The starting design was a 68-residue minibinder that laid two helices against glutamyl-tRNA synthetase from Mycobacterium tuberculosis, represented here by what may be a single domain.

Target sequence: MQTRIVVLGDAWELLKFFNDDQYVIDPKAAAKELGPDGAAVLDAALAALTSVTDWTAPLIEAALKDALIEGLALKPRKAFSPIRVAATGTTVSPPLFESLELLGRDRSMQRLRAARQLVGHA

Starting design: SEFLRRAFDLVMRFLAPEAARYLERKRRRALARGMTRRDREDLRRDREIYAKDFGMTREQFDAHLRRQ

The predicted pose of the binder on its target:
């Protein structure tokens, strides 16, 4: 039964991306989300987040929604999936904005920039 | 550490609702096809497994923090 969550293993697996030594972008997730549309999302996200001075989940959420939902007229899934893959390595992860807050500005921005470069060089 | 505790709490806040949604979907499917005694026992077993898994996960994490 594939749909049952195995909490013991799933909890530790979900914690890995917070550790730079264990963080890795899943190639399947990248293939799905880090194409040209994903690049446009990452470019807009990087620009918007540059102006976020107080690195908190509510302010990160507001900046990203304004740039992507309002600015690019994207549905939430299309707006946030490329960012989730960039920040956490996968398409299934803890809440995105709180994850970005905990990662901190420098790591979050570094991961978004690195993922953006993957689109160009595959 | 505070960072690790916050990260773990965030992960657990994500997993608990997912487990609840899985159990509810399973319950609804059983009701739709005419819930049997075996279905009720299976649902009870799943709830018990999740309760144990969450308890063990918390215990494992607490032990990890003590080693730090």
């Amino acid at each position: 039964m594939q749909t049952r969550i195995v909490v013991l293993g799933d909890a530790w697996e979900l914690l890995k991306f917070f550790n730079d030594d264990q963080y890795v972008i899943d190639p399947k997730a990248a293939a799905k989300e880090l194409g040209p549309d994903g690049a446009a999302v990452l470019d807009a996200a990087l620009a918007a987040l540059t102006s976020v001075t107080d690195w908190t989940a509510p302010l990160i959420e507001a900046a990203l929604k304004d740039a992507l939902i309002e600015g690019l007229a994207l549905k939430p899934r299309k707006a946030f999936s490329p960012i989730r893959v960039a920040a956490t390595g996968t398409t299934v992860s803890p809440p995105l904005f709180e994850s970005l807050e905990l990662l901190g500005r420098d790591r979050s921005m570094q991961r978004l920039r690195a993922a953006r470069q993957l689109v160009g060089h595959a | 550490s505070e960072f690790l505790r916050r990260a773990f709490d965030l992960v657990m806040r994500f997993l608990a609702p997912e487990a609840a949604r899985y159990l509810e979907r399973k319950r609804r499917r059983a009701l739709a096809r005419g819930m049997t005694r075996r279905d009720r026992e299976d649902l009870r077993r799943d709830r018990e497994i999740y309760a144990k898994d969450f308890g063990m996960t918390r215990e494992q994490f607490d032990a990890h923090l003590r080693r730090q």

On binder helix 1, F3, A7, L10, V11, F14 and L15 covered a largely nonpolar surface that included target A11, L14, L15, F18, P94, P95 and L102. Binder R6 and R13 formed salt bridges with target E101 and E98, respectively. Helix 2 ran from target R4, I5 and V7, met by binder Y50, to target W12, met by binder Q60, F61 and H64. All structures and binding effects described here came from computation rather than experiment.

## Step 1: F8E

The F8E variant was predicted to leave the binder far less able to bind the target. Binder F8, on helix 1, had only grazed target L15, and with glutamate there the binder could not be placed reliably. So faint a contact did not explain so large a loss.

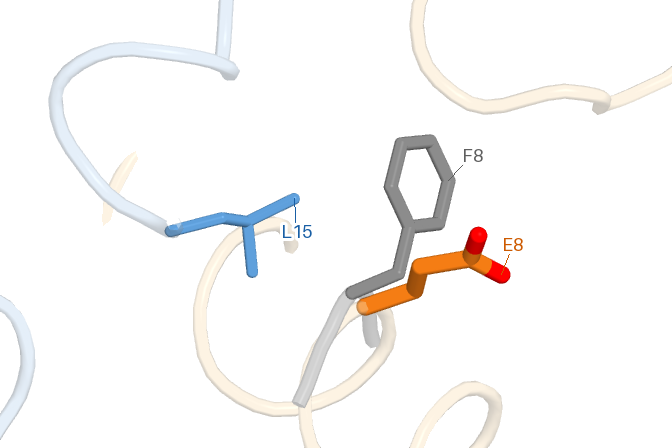
F8E beside target L15, with the old side chain in gray, the new one in orange and the target in blue. The close-ups each come from a single predicted structure, whose polar contacts are dashed; some don't hold up in repeat predictions, and the text doesn't count them.

## Step 2: P17A

In this binder, P17A greatly boosted predicted binding, and the variant became the incumbent. Neither residue made steady contact with the target, but binder M12 and L15 now reached target V7, and binder R25 reached target Q2. Proline lacks the amide hydrogen used in helical hydrogen bonds, so replacing it may have let helix 1 settle more favorably.

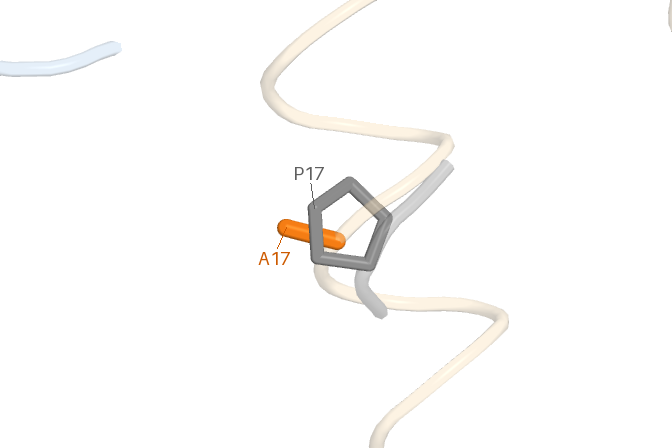
P17A, with no target residue near enough to be shown.

## Step 3: F8A, R13K, Y50F

Together, F8A, R13K and Y50F were expected to weaken the complex severely. Binder Y50 had rested against target R4, I5 and V7 and hydrogen-bonded to the I5 backbone, whereas F50 met only target T3. Binder A8 scarcely reached target L15, while K13 kept the salt bridge to target E98. The missing tyrosine hydroxyl was a plausible cause, though it was not tested alone.

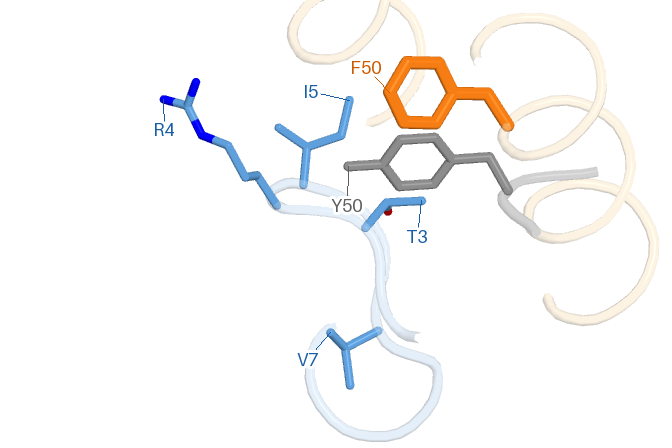
Y50F with target T3, R4, I5 and V7.

## Step 4: V11E, F14H, L15M

With V11E, F14H and L15M included, the binder was predicted to fall far short of the incumbent. These helix 1 positions had covered target A11, L14 and their neighbors, with binder F14 also spanning the target loop from V92 to P95. No dependable arrangement emerged for the variant. Burying charged or polar groups in this patch was probably costly, but the edits could not be separated.

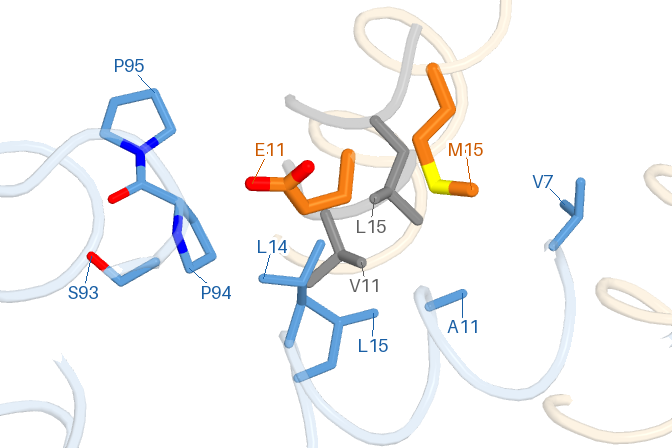
V11E and L15M among target V7, A11, L14, L15 and the S93 to P95 loop.

## Step 5: F3I, E18P, D53H

When it came to F3I, E18P and D53H, modelled binding got much worse. Binder I3 lost target F18, and P18 lost target I5. Binder D53, which in the incumbent hydrogen-bonded to the backbone of target V7 and L8, gave way to a histidine resting on target I5. Any of these changes could have mattered, as could strain from a proline in helix 1.

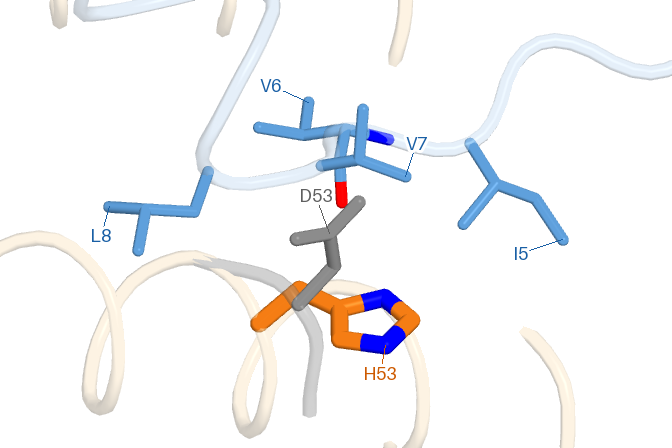
D53H beside target I5, V6, V7 and L8.

## Step 6: L10W

When L10W was introduced into the incumbent, predicted binding was sharply weakened. Binder L10 had fitted among target P94, P95, E98 and L102. Tryptophan kept the prolines and reached target S93 but left E98 and L102. Binder F3 also lost target F18, and R6 lost its salt bridge, suggesting that the bulky ring had displaced helix 1.

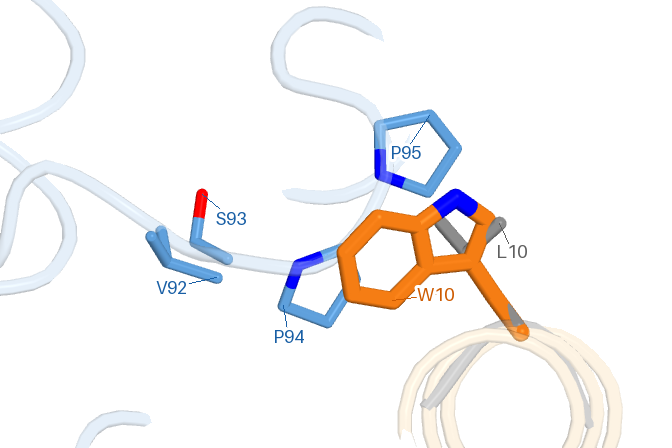
L10W near target V92 to P95, with the old binder laid onto the new pose.

## Step 7: F3Y, F8E, M56L

The variant carrying F3Y, F8E and M56L was predicted to be better able to bind, and it became the incumbent. Binder Y3 stayed against target F18 and L102 while adding hydrogen bonds to target R107 and the F18 backbone. Binder E8 lay against target L15, and L56, like the methionine before it, only brushed target L8. Elsewhere, binder F61 gained target A11 and L15, while some helix 1 packing was lost.

The new hydroxyl may have helped, but no edit could be credited individually. F8E had fared badly alone in the starting design, so its effect apparently depended on the surrounding sequence.

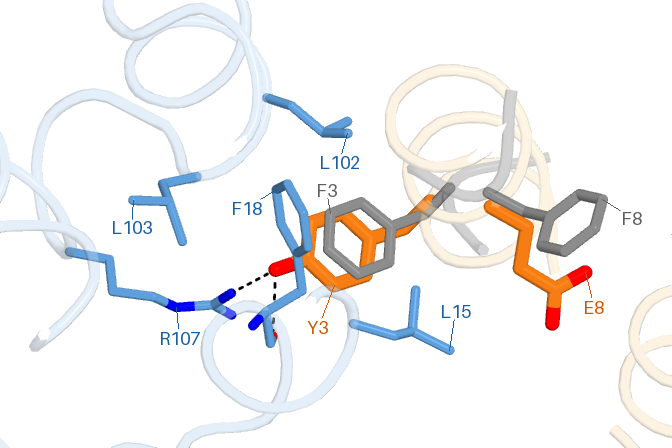
F3Y and F8E with target L15, F18, L102, L103 and R107.

## Step 8: A7Q

In this binder, A7Q reduced computed binding. Glutamine touched target F18 as alanine had, but binder Y3, one helical turn away, lost both its packing and its hydrogen bond with that residue. The longer side chain seemed to crowd its neighbor out.

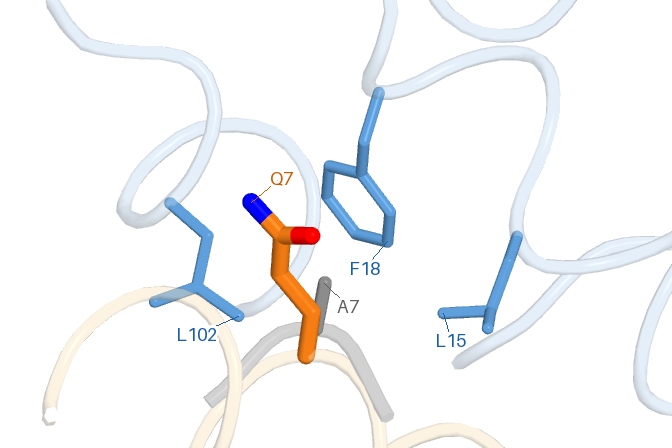
A7Q beside target L15, F18 and L102.

## Step 9: R6Q, D53L, L56P

The combination of R6Q, D53L and L56P was expected to weaken the complex greatly. It removed the charge that paired binder R6 with target E101, replaced the aspartate beside target V7 and put a proline in helix 2. The variant's position on the target was uncertain, so a lost salt bridge or a distorted helix remained only possible explanations.

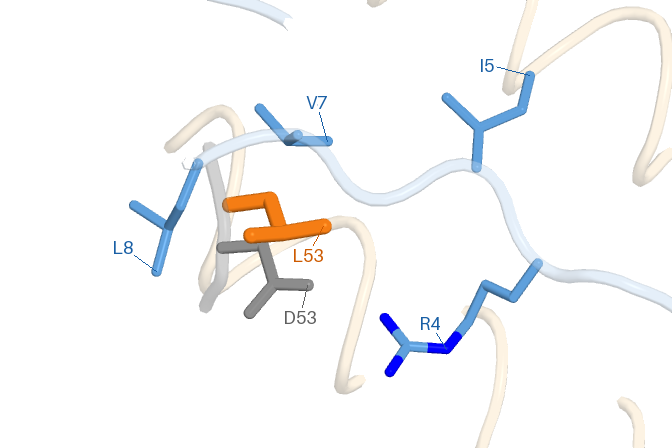
D53L near target R4, I5, V7 and L8, with the variant laid onto the earlier design's pose.

## Step 10: E18R

With E18R included, the binder was predicted to track the incumbent closely, and the edit was not kept. Both side chains leaned on target I5 from helix 1. That contact probably relied on their nonpolar stems, which would explain why reversing the charge mattered little.

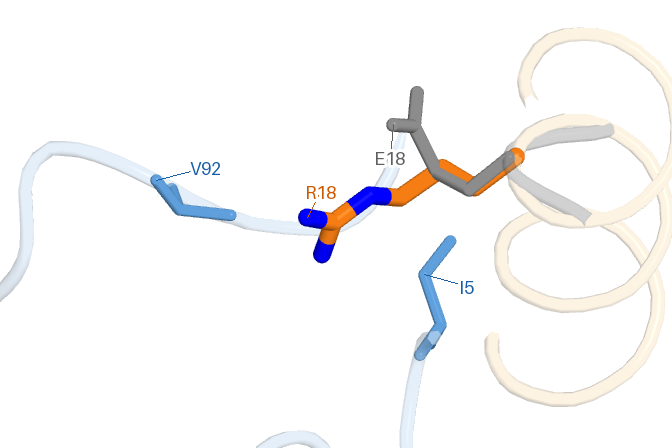
E18R with target I5 and V92.

## Step 11: Y3R

As for Y3R, modelled binding stayed about where it was, and tyrosine was retained. Arginine traded the contacts of binder Y3 for a hydrogen bond to the backbone of target L102, while binder L10 regained contact with L102. The gains and losses at this end of helix 1 appeared to balance.

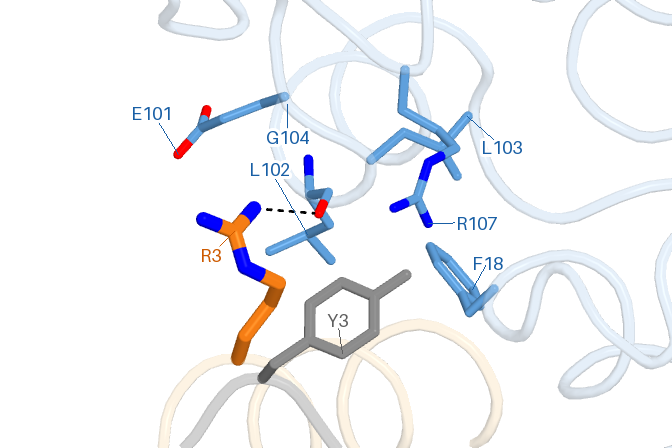
Y3R among target F18, E101 to G104, and R107.

## Step 12: L10Y, F14L, Q60W

Introducing L10Y, F14L and Q60W left predicted binding much weaker. Binder L10 and F14 had shared target P94 and P95, and binder Q60 had hydrogen-bonded to target W12. Changing the side-chain shapes may have spoiled the fit at either site, but no trustworthy structure was obtained to show which.

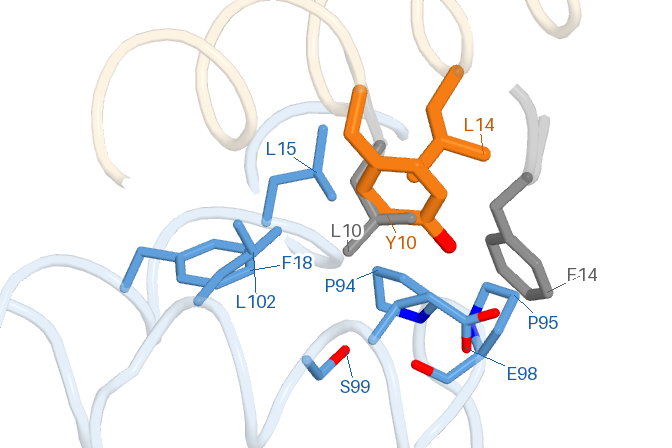
L10Y and F14L near target L15, F18, P94, P95, E98 and L102.

## Step 13: L15P

The L15P variant was predicted to be far less able to bind. Binder L15 had nestled against target D10, A11 and L14, and the variant found no well-defined placement. Proline probably both removed that packing and disturbed helix 1 in the middle of the interface.

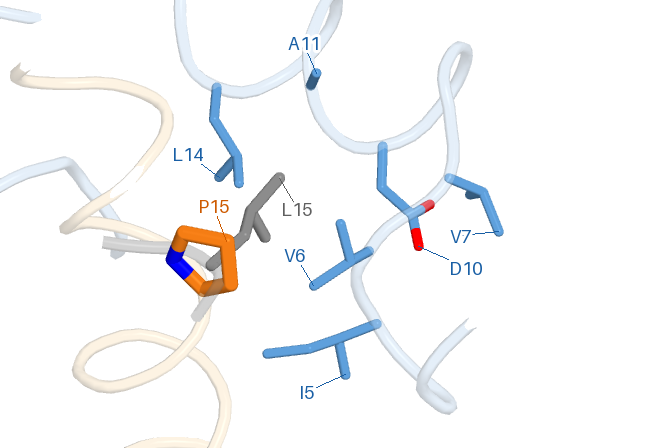
L15P with target I5 to V7, D10, A11 and L14.

## Step 14: L10I

In this binder, L10I did not appreciably alter predicted binding and was not carried forward. Isoleucine kept target P94 and E98, lost P95 and picked up F18 and L102, while binder F14 slipped off target V92. An aliphatic side chain of the same size apparently filled the site about as well.

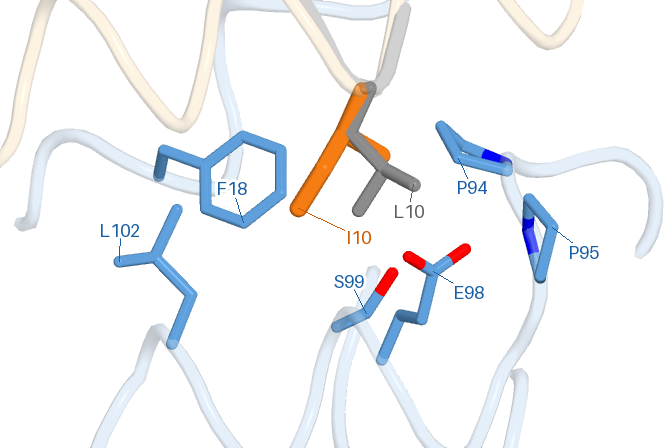
L10I among target F18, P94, P95, E98, S99 and L102.

## Step 15: L10V, I49D, T57I

Combined, L10V, I49D and T57I were expected to make the complex much weaker. On helix 2, binder D49 gained a salt bridge with target R4, and I57 met target L8 and A11 in place of V7. However, binder V10 only skimmed target P94 and L102, and binder V11 and F14 lost some packing. Underfilling the site at position 10 may have outweighed the new contacts, although valine was not tested alone.

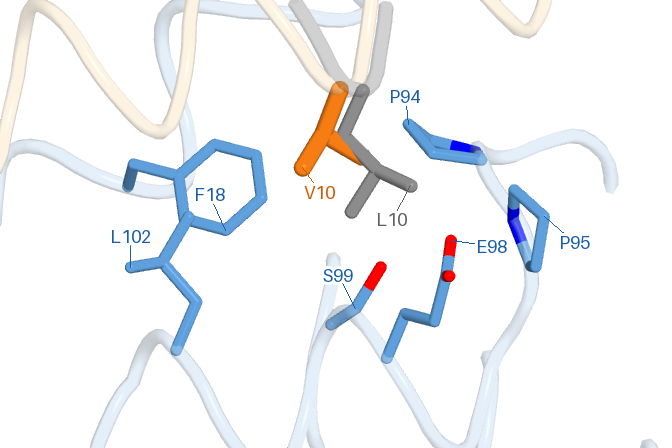
L10V beside target F18, P94, P95, E98, S99 and L102.

## Step 16: H64A

With H64A included, the binder was predicted to underperform the incumbent by a wide margin. Binder H64, late in helix 2, had lain against target W12, whereas alanine made no lasting contact. The histidine ring probably provided important cover for the broad tryptophan side chain.

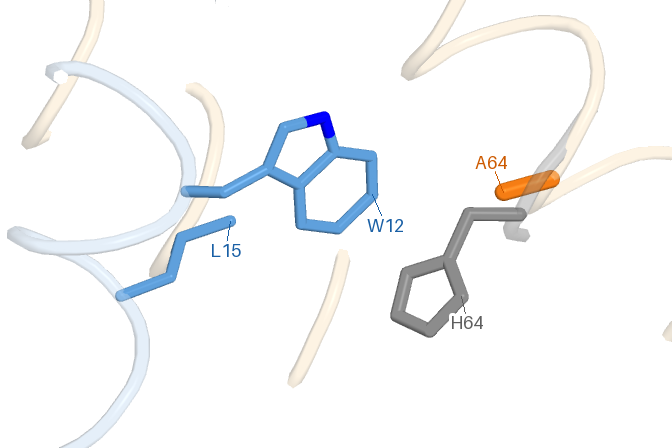
H64A with target W12 and L15.

## Step 17: A7I, D53I, Q60N

In the case of A7I, D53I and Q60N, computed binding got far worse. The original residues had met target F18, V7 and W12, respectively, and the variant could not be positioned with confidence. Isoleucine at binder position 7 might have caused crowding, and the shorter N60 might have missed the hydrogen bond to target W12, but the individual effects were unresolved.

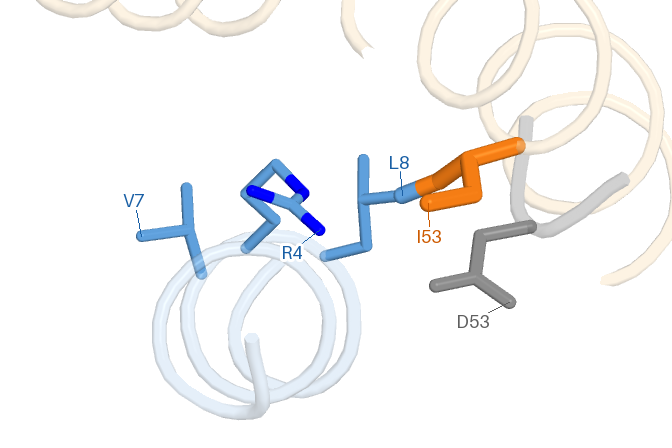
D53I beside target R4, V7 and L8.

## Step 18: Y3L, L10Y, Q60I

When Y3L, L10Y and Q60I were introduced into the incumbent, predicted binding was greatly weakened. Binder L3 lost the tyrosine's hydrogen bonds and close packing, and I60 left target W12 for L8. Binder Y10 added contact with target L102 and a hydrogen bond to the backbone of target P95. Any benefit there seemed too small to offset the losses at both ends of the interface.

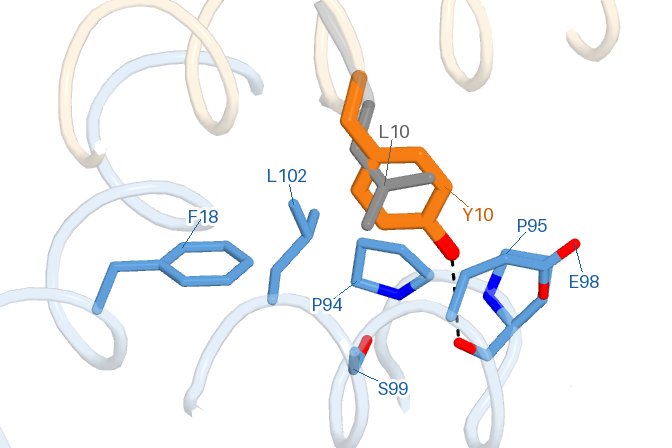
L10Y among target F18, P94, P95, E98, S99 and L102.

## The final design

The best design was the incumbent from step 7, carrying F3Y, F8E, P17A and M56L. It was predicted to bind far better than the starting design, with a confidently modelled interface.

Final sequence: SEYLRRAEDLVMRFLAAEAARYLERKRRRALARGMTRRDREDLRRDREIYAKDFGLTREQFDAHLRRQ

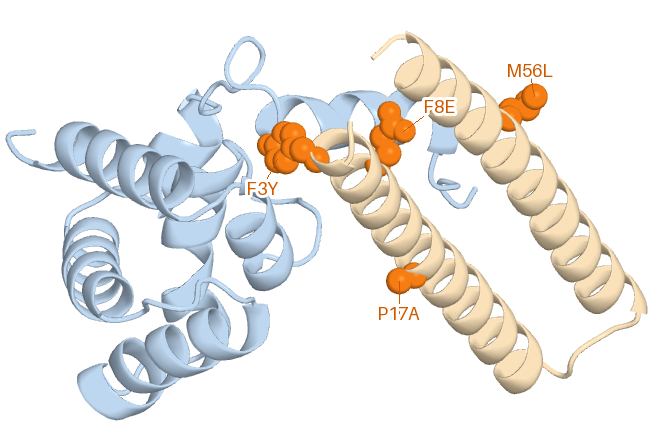
The whole final complex, with the target in pale blue, the binder in pale orange and the side chains that differ from the start as orange spheres.

## What this target wants

The predictions favored a nonpolar face on binder helix 1, with V11, F14 and L15 covering the region around target L14 and the proline loop. Binder position 10 suited leucine or isoleucine, and position 7 did better with alanine than glutamine. At the rim, position 3 accepted tyrosine or arginine, both hydrogen-bond donors, while binder R6 and R13 paired with target glutamates.

On helix 2, the favored design kept H64, Q60 and F61 around target W12, and Y50 against the backbone of target I5. Of these binder residues, only H64 was tested alone.

The predictions argued against proline at binder positions 15 and 17, tryptophan at 10 and trimming H64 to alanine. Less directly, the combined edits also argued against putting charge in the nonpolar center, shrinking position 10 or giving up the hydrogen bonds of binder Y50 and Q60.